# Exploring a minibinder for RaiA

The target is ribosome-associated translation inhibitor RaiA from Dyella.

Target sequence: MSFLIEVSFLDMRPSKALYEDISRHALQLEHFAPTLTDCRITVRHTEARHRTGNHYRVLARVSLPGAQFEARRETGNDTHADVHVAVRDTFAALRRQLQDFLQVRRGEVKHHERPDAR

Starting binder, the first reference: MREVVFKEDERGNVWGSLAKTAEELEAFREYLERNHPEIVEELRRKEWRVVDAPEPGSGAPLVEMPAELMERYADAFEELLRRRRRR

Co-folded model of the target and the binder:
Amino acid sequence: MSFLIEVSFLDMRPSKALYEDISRHALQLEHFAPTLTDCRITVRHTEARHRTGNHYRVLARVSLPGAQFEARRETGNDTHADVHVAVRDTFAALRRQLQDFLQVRRGEVKHHERPDAR
Amino acid sequence: MREVVFKEDERGNVWGSLAKTAEELEAFREYLERNHPEIVEELRRKEWRVVDAPEPGSGAPLVEMPAELMERYADAFEELLRRRRRR
């Protein structure tokens, strides 16, 4: 069963270049966590009431057996200069969530997790 | 533009899909024929289709086409909406 990647562009021009960037990040994440079954990303053009210019919101969800994780980022903050940066940071947040989840799952299954486990 | 979804098929080709009302599709078809005949020719040569919405009564048919063409198609629709909005 292959890893599904789906990218939704809401109220904005779809971009093959942006799809390819998102796909690269998703495949890197799947390489890190091979049990991932799908990655669904939404990129939305939004209006910022306290800022001028175009603003984008990136929302990503990943799934694996028994768990789902979400992360989101917006452009227009000082740390998110463009949508590609927001994509990068979204996937970094997902990776941190997956790392934490996998450490918990490892602890539930590892036979040497505790020095005094019986 | 509303929602456009990109995803891969089993052969690795990237497809775009979007939902349009029948009225929007008719107006868009007329616009494309007049202003972007190259896109109309591409659509005739490539597999694309209008599919029913997933739920009866949702009202929105879907159009699927290769992602490169969808990118071009979405731009043309945006031009149409801008021109209608100016009045």
């Amino acid at each position: 069963m292959s890893f599904l990647i789906e990218v939704s562009f809401l109220d904005m021009r779809p971009s093959k270049a942006l799809y390819e960037d998102i796909s690269r990040h998703a495949l890197q994440l799947e390489h890190f966590a091979p049990t991932l079954t799908d990655c669904r990303i939404t990129v939305r053009h939004t209006e910022a009431r306290h800022r001028t210019g175009n603003h984008y919101r990136v929302l990503a969800r990943v799934s694996l057996p028994g768990a789902q994780f979400e992360a989101r980022r917006e452009t227009g903050n000082d740390t998110h200069a463009d949508v590609h940066v927001a994509v990068r940071d979204t996937f970094a947040a997902l990776r941190r969530q997956l790392q934490d989840f996998l450490q918990v799952r490892r602890g539930e299954v590892k036979h040497h997790e505790r020095p005094d486990a019986r | 533009m509303r929602e456009v979804v990109f995803k891969e098929d089993e052969r690795g080709n990237v497809w775009g899909s979007l939902a349009k009302t029948a009225e929007e599709l008719e107006a868009f078809r007329e616009y494309l024929e007049r202003n972007h005949p190259e896109i109309v020719e591409e659509l005739r040569r490539k597999e694309w289709r209008v599919v029913d919405a997933p739920e009866p009564g949702s009202g929105a048919p879907l159009v699927e086409m290769p992602a490169e063409l969808m990118e071009r198609y979405a731009d043309a629709f945006e031009e149409l909406l801008r021109r209608r909005r100016r009045r």

All structures and binding outcomes here are computer predictions, not laboratory measurements.

## Trial 1

Q: Would you expect F6M with K7E to loosen the binder's hold on the target?

A: No, the predicted hold is about the same, so the reference stays. In the binder's first strand, Phe6 forms backbone hydrogen bonds with the target's Val7 and rests against its Phe9, Pro14 and Tyr19. Met6, also large and nonpolar, keeps these contacts and reaches Ser15 and Lys16. Glu7 puts a negative charge beside the target's Glu6, where Lys7 packed, so a gain and a cost may cancel.

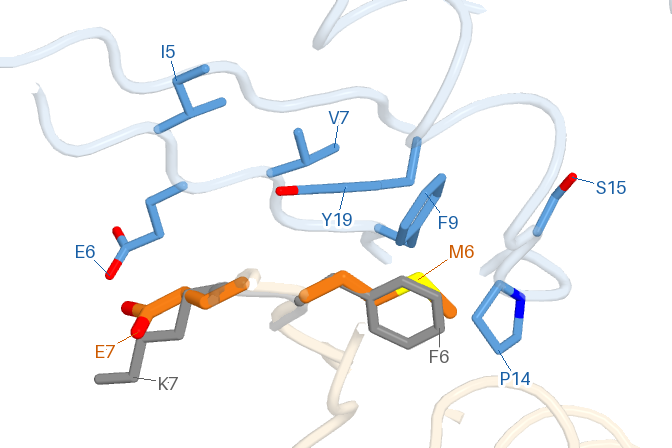
F6M and K7E near the target's Glu6, Phe9, Pro14 and Tyr19, with old side chains gray, new ones orange and target residues blue. Throughout, dashed lines are the polar contacts of just the one model drawn; some don't hold up in repeat predictions, and the text doesn't count them.

## Trial 2

Q: Are E3L and F6V together harmful or helpful to the complex?

A: Very harmful, by prediction. In the reference, Glu3 hydrogen-bonds to the target's Ser8 and lies against its Leu10. Leucine cannot make that bond, and valine is probably too short to cover Phe6's hydrophobic patch. The variant has no reliable placement on the target, so both explanations are inferences.

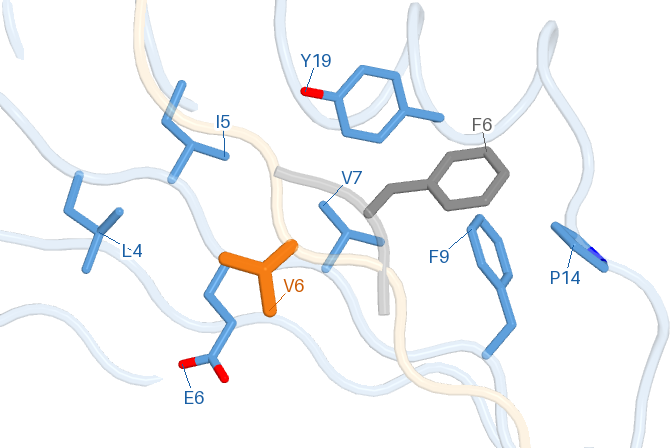
F6V with the target's Val7, Phe9, Pro14 and Tyr19.

## Trial 3

Q: Does the variant with R2Q and E71P gain or lose affinity?

A: It loses a great deal of predicted affinity, and its binding position is uncertain. Arg2 pairs with the target's Asp11 through the backbone, which glutamine could also do, though without a complementary charge. Glu71, in the binder's third helix, hydrogen-bonds to the backbone of the target's Lys16. Proline cannot supply that bond and may distort the helix.

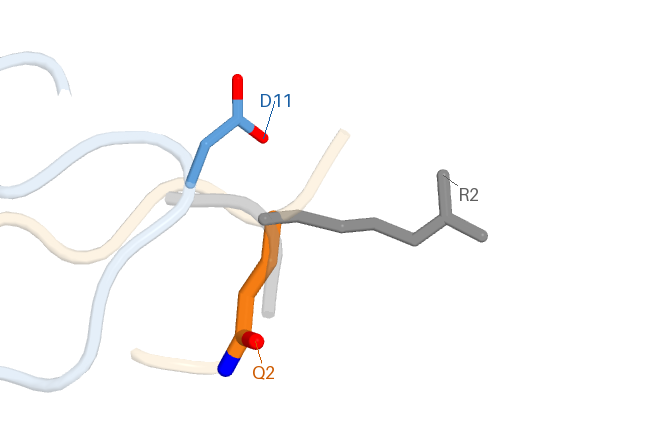
R2Q beside the target's Asp11.

## Trial 4

Q: Is the variant with V5Y and E71K better than, worse than or the same as the reference for binding?

A: Far worse in the prediction, with no convincing bound arrangement. Val5 sits against the target's Glu6, where a bulky tyrosine may fit poorly. Lys71 cannot accept Glu71's hydrogen bond and would bring positive charge toward the target's Arg13 and Lys16. Either change could be responsible.

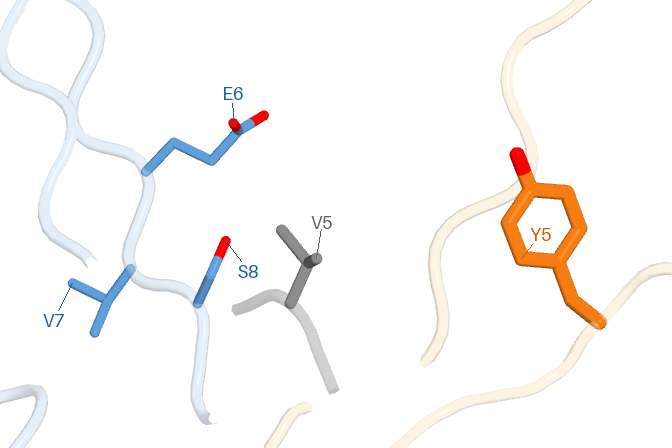
V5Y laid onto the earlier design's pose, near the target's Glu6, Val7 and Ser8.

## Trial 5

Q: Do N13E, V51G and E78D favour or disfavour binding?

A: They favour predicted binding, and this variant becomes the reference. The positions lie in the binder's second strand, third strand and third helix, and none steadily touches the target before or after. Elsewhere, Phe6 gains contact with the target's Ser15 and Ala67 with its Lys16, while Lys7 leaves its Glu6. The binder may settle slightly differently, but no single change can be credited.

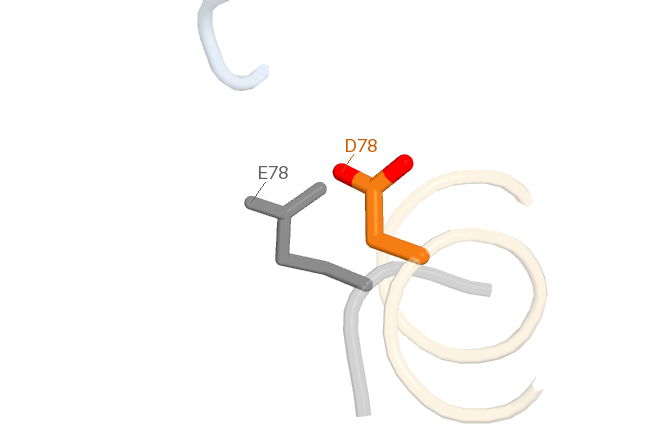
E78D, with no target residue close enough to draw.

## Trial 6

Q: Do R2K, V5A and A74S strengthen or weaken the complex?

A: They weaken the modelled complex and are dropped. Lys2 keeps Arg2's backbone bonds to the target's Asp11 but loses the side-chain hydrogen bond to its Met12 backbone. Ala5 still touches the target's Glu6, and Ser74, in the third helix, still touches its Pro14. However, alanine offers less surface than valine, and serine brings a polar group to a nonpolar ring, so all three may contribute.

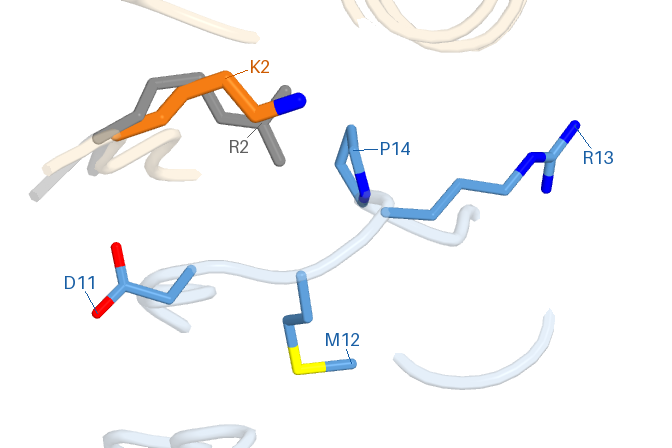
R2K with the target's Asp11, Met12, Arg13 and Pro14.

## Trial 7

Q: Would you expect E30R with P61V to loosen the binder's hold?

A: No, the predicted hold tightens, and both changes join the reference. Position 30 in the first helix and position 61 in the fourth strand have no steady target contact in either version, so contacts do not explain the gain. Valine generally suits strands better than proline, and the charge reversal may alter interactions within the binder.

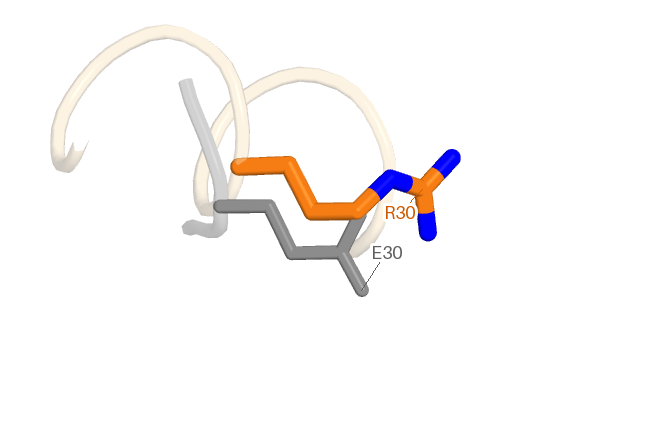
E30R, with no target residue within drawing range.

## Trial 8

Q: Are K7R, E8K and E71D harmful or helpful to the complex?

A: The prediction finds them very harmful. In this reference, Lys7 again lies against the target's Glu6, and Glu8 against its Tyr19; their replacements only graze the target. The shorter Asp71 forms a salt bridge with the target's Arg13 but gives up Glu71's contact with Ser15 and its bond to the Lys16 backbone. The new salt bridge apparently cannot make up for the combined losses.

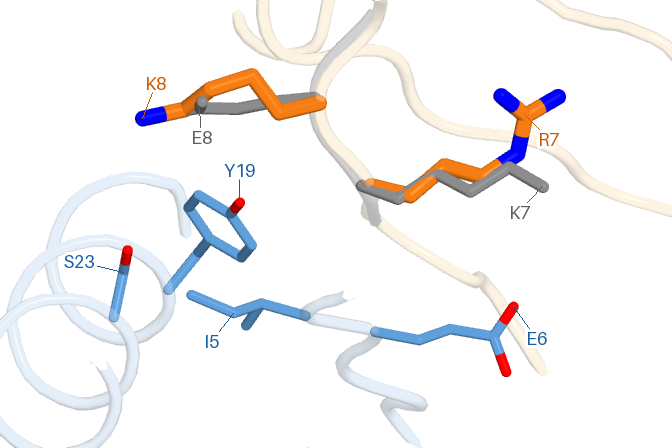
K7R and E8K near the target's Ile5, Glu6, Tyr19 and Ser23.

## Trial 9

Q: Does the variant with R2I and E3F gain or lose affinity?

A: Its predicted affinity falls sharply. Ile2 retains backbone pairing with the target's Asp11 but loses Arg2's further bonds to Asp11 and Met12. Phe3 still lies against the target's Ser8 and Leu10, without Glu3's hydrogen bond to Ser8. Farther along, the binder's Glu8 leaves the target's Tyr19, and Val14 leaves its Lys16. Nonpolar bulk seems a poor substitute for hydrogen bonding at this end of the strand.

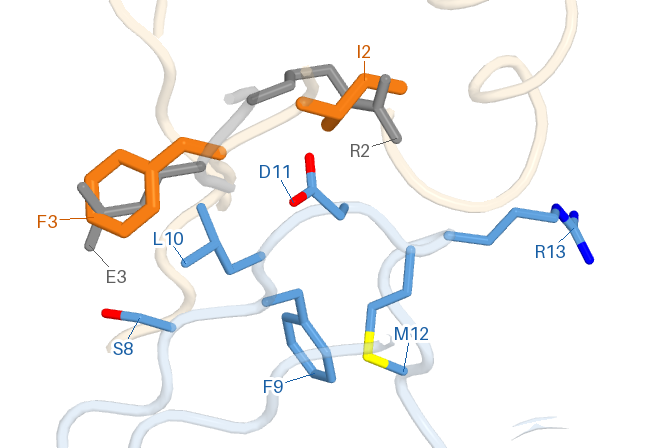
R2I and E3F beside the target's Ser8, Leu10, Asp11 and Met12.

## Trial 10

Q: Do M1K, F6Y and E8N make predicted binding better, worse or the same?

A: Worse, so the reference stands. At the binder's tip, Met1 rests on the target's Leu10 and Asp11, whereas Lys1 only brushes Asp11. Tyr6 keeps most of Phe6's contacts but loses the target's Ser15, and Val14 again leaves its Lys16. Asn8 trades packing on the target's Tyr19 for hydrogen bonds to its Phe3, Ile5 and Tyr19. The lost packing may outweigh those added bonds.

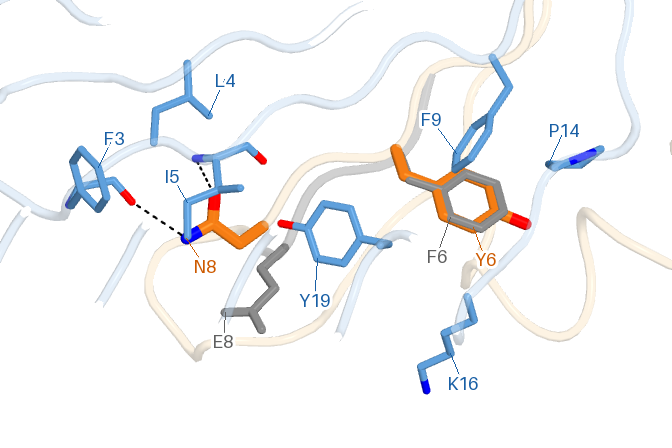
F6Y and E8N with the target's Phe3, Ile5, Phe9, Pro14 and Tyr19.

## Trial 11

Q: Do V5L, K7N and E71V favour or disfavour binding?

A: They disfavour it in the model and are not kept. Leu5 extends Val5's contact with the target's Glu6 to Ser8, while Asn7 has only faint contacts where Lys7 packed. Val71 meets the target's Arg13 and Pro14 instead of Ser15 and cannot hydrogen-bond to the Lys16 backbone. Phe6 also leaves the target's Ser15, and Val14 its Lys16, suggesting a looser fit around these residues.

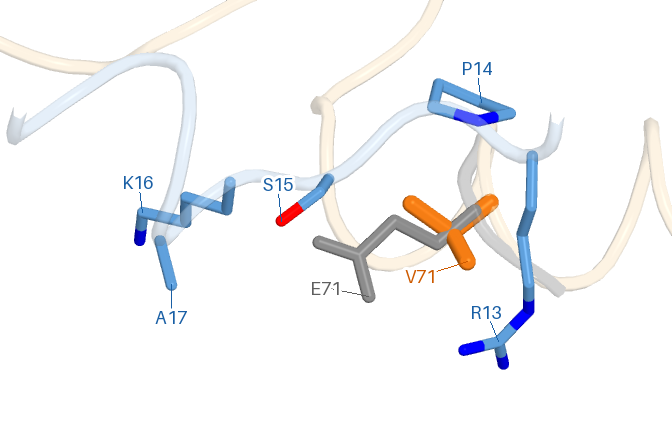
E71V beside the target's Arg13, Pro14, Ser15 and Lys16.

## Trial 12

Q: Do F28H and R83A strengthen or weaken the complex?

A: They strengthen the predicted complex, giving a new reference. Histidine makes position 28 in the first helix more polar, and helix-friendly alanine removes a positive charge near the end of the third. Neither position has a steady target contact before or after, so the contacts leave this improvement unexplained.

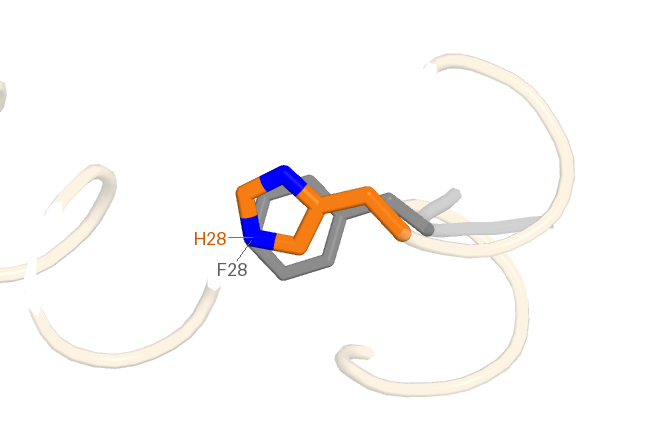
F28H, with no target residue near enough to show.

## Trial 13

Q: Would you expect H28F, R30E and V61P to loosen the binder's hold?

A: Yes, the predicted hold loosens greatly. These changes restore three starting residues while keeping Ala83, and none of the three steadily contacts the target in either form. At least one of His28, Arg30 and Val61 therefore appears important, perhaps by supporting the binder's fold. All three stay in the reference.

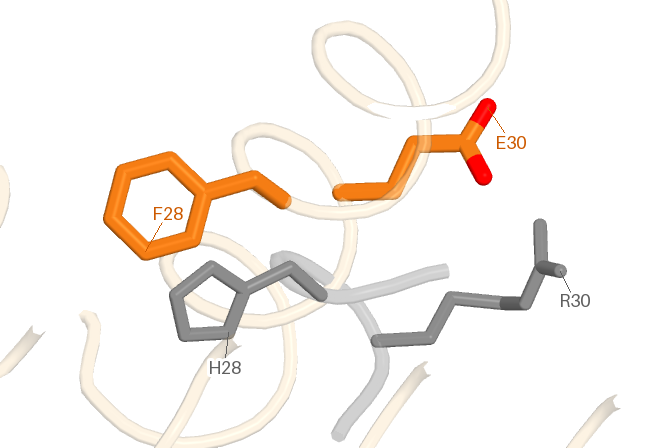
H28F and R30E, with no target residue close enough to draw.

## Trial 14

Q: Are F6R, K7Y and V14L harmful or helpful to the complex?

A: Severely harmful in the model, which cannot place the binder with confidence. Arg6 would put a charge into Phe6's largely nonpolar site, close to the target's Lys16. Val14, in the second strand, rests against the target's Lys16 and Tyr19, which leucine might crowd. Lys7 has little contact to lose in this reference, though tyrosine's bulk could also interfere.

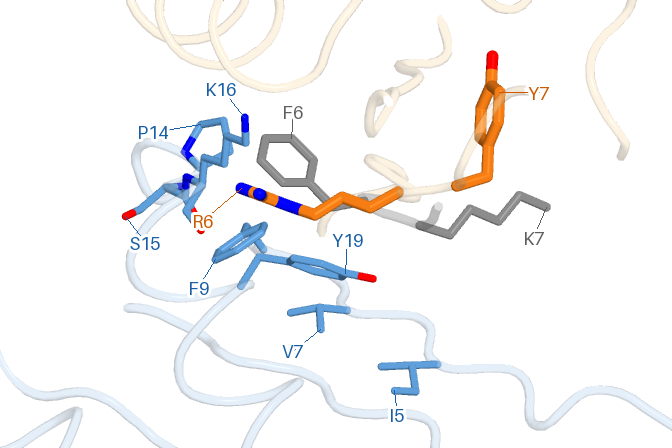
F6R and K7Y laid onto the earlier design's pose, near the target's Val7, Phe9, Pro14, Lys16 and Tyr19.

## Trial 15

Q: Does the variant with F6I, A74G and D75S gain or lose affinity?

A: It loses much of its predicted affinity, and no dependable pose emerges. Branched isoleucine may lack Phe6's reach. Glycine removes the methyl group that Ala74 sets against the target's Pro14 and tends to destabilize helices. Serine cannot keep Asp75's salt bridge with the target's Arg13. These possible costs cannot be separated here.

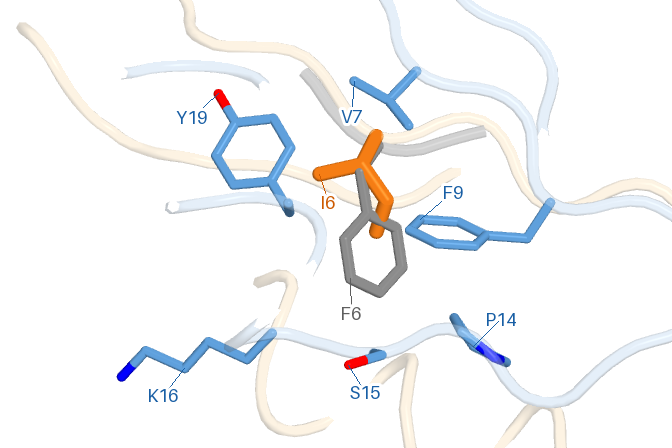
F6I among the target's Phe9, Pro14, Ser15, Lys16 and Tyr19.

## Trial 16

Q: Is the variant with K7D, E8L and D78F better, worse or the same for binding?

A: About the same by prediction, so the reference is unchanged. Asp7 replaces Lys7's faint contacts with a like charge near the target's Glu6. Leu8 preserves Glu8's packing on the target's Tyr19, and Phe78 rests on its Met12, which Asp78 hardly reached. Glu71 gains a salt bridge to the target's Arg13, while Arg2 loses its bond to Met12. The gains and losses may balance.

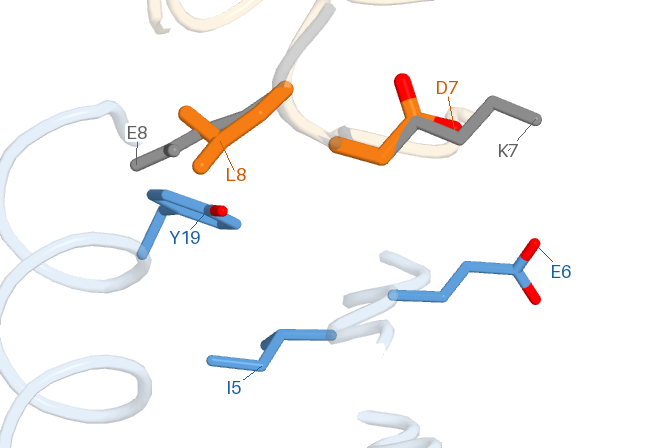
K7D and E8L near the target's Ile5, Glu6 and Tyr19.

## Trial 17

Q: Do K7Q and E8D favour or disfavour binding?

A: Neither; predicted binding is about the same, and the reference stays. Gln7, like Lys7, only skims the target. Asp8 keeps Glu8's packing against the target's Tyr19 and adds hydrogen bonds to it, without a clear benefit. Both positions seem to allow some variety.

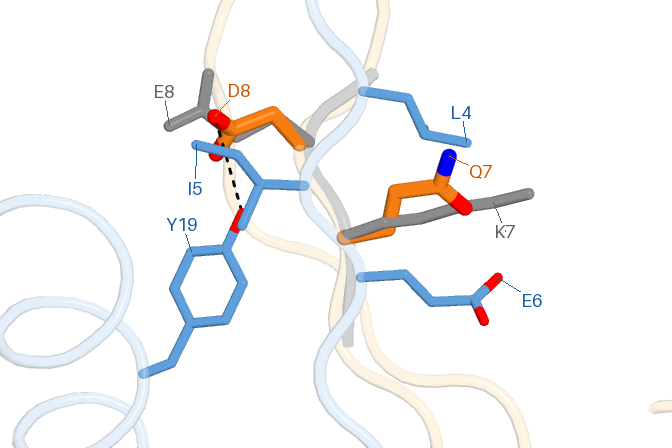
K7Q and E8D with the target's Leu4, Ile5, Glu6 and Tyr19.

## The best design and what RaiA wants

The best design comes from trial 12: MREVVFKEDERGEVWGSLAKTAEELEAHRRYLERNHPEIVEELRRKEWRVGDAPEPGSGAVLVEMPAELMERYADAFDELLRARRRR

It carries N13E, F28H, E30R, V51G, P61V, E78D and R83A, has a confidently modelled interface, and is predicted to bind far better than the start. None of these seven residues steadily contacts the target.

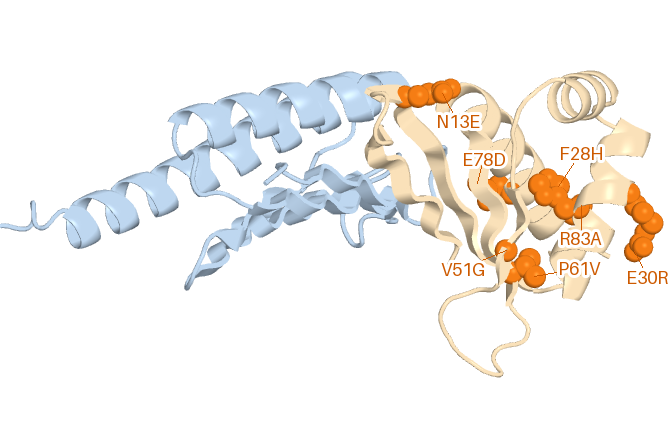
The final complex, with the target pale blue, the binder pale orange and side chains that differ from the start as orange spheres.

Because every trial combines changes, preferences at single positions remain inferences. The predictions favour a binder strand whose positions 2, 4 and 6 pair through the backbone with the target's Asp11, Phe9 and Val7. Position 6 appears to need a large nonpolar side chain reaching the target's Phe9, Pro14 and Tyr19: phenylalanine, or possibly methionine. Arg2 and Glu3 supply hydrogen bonds near the target's Asp11 and Ser8, with Met1, Val4, Val5 and Val14 adding packing. Position 7 tolerates several polar residues, and position 8 can rest on the target's Tyr19 as glutamate, aspartate or leucine.

In the third helix, the predictions favour small nonpolar Ala74 against the target's Pro14 and acidic residues facing its positive charges. Glu68 forms a salt bridge with the target's Lys16, Asp75 forms one with its Arg13, and Glu71 reaches the Lys16 backbone. Away from the interface, they favour keeping His28, Arg30 and Val61 together.

They argue against valine, isoleucine or arginine at position 6, nonpolar replacements at positions 2 and 3, and replacing Glu71, since every variant with such a change is predicted to bind less well.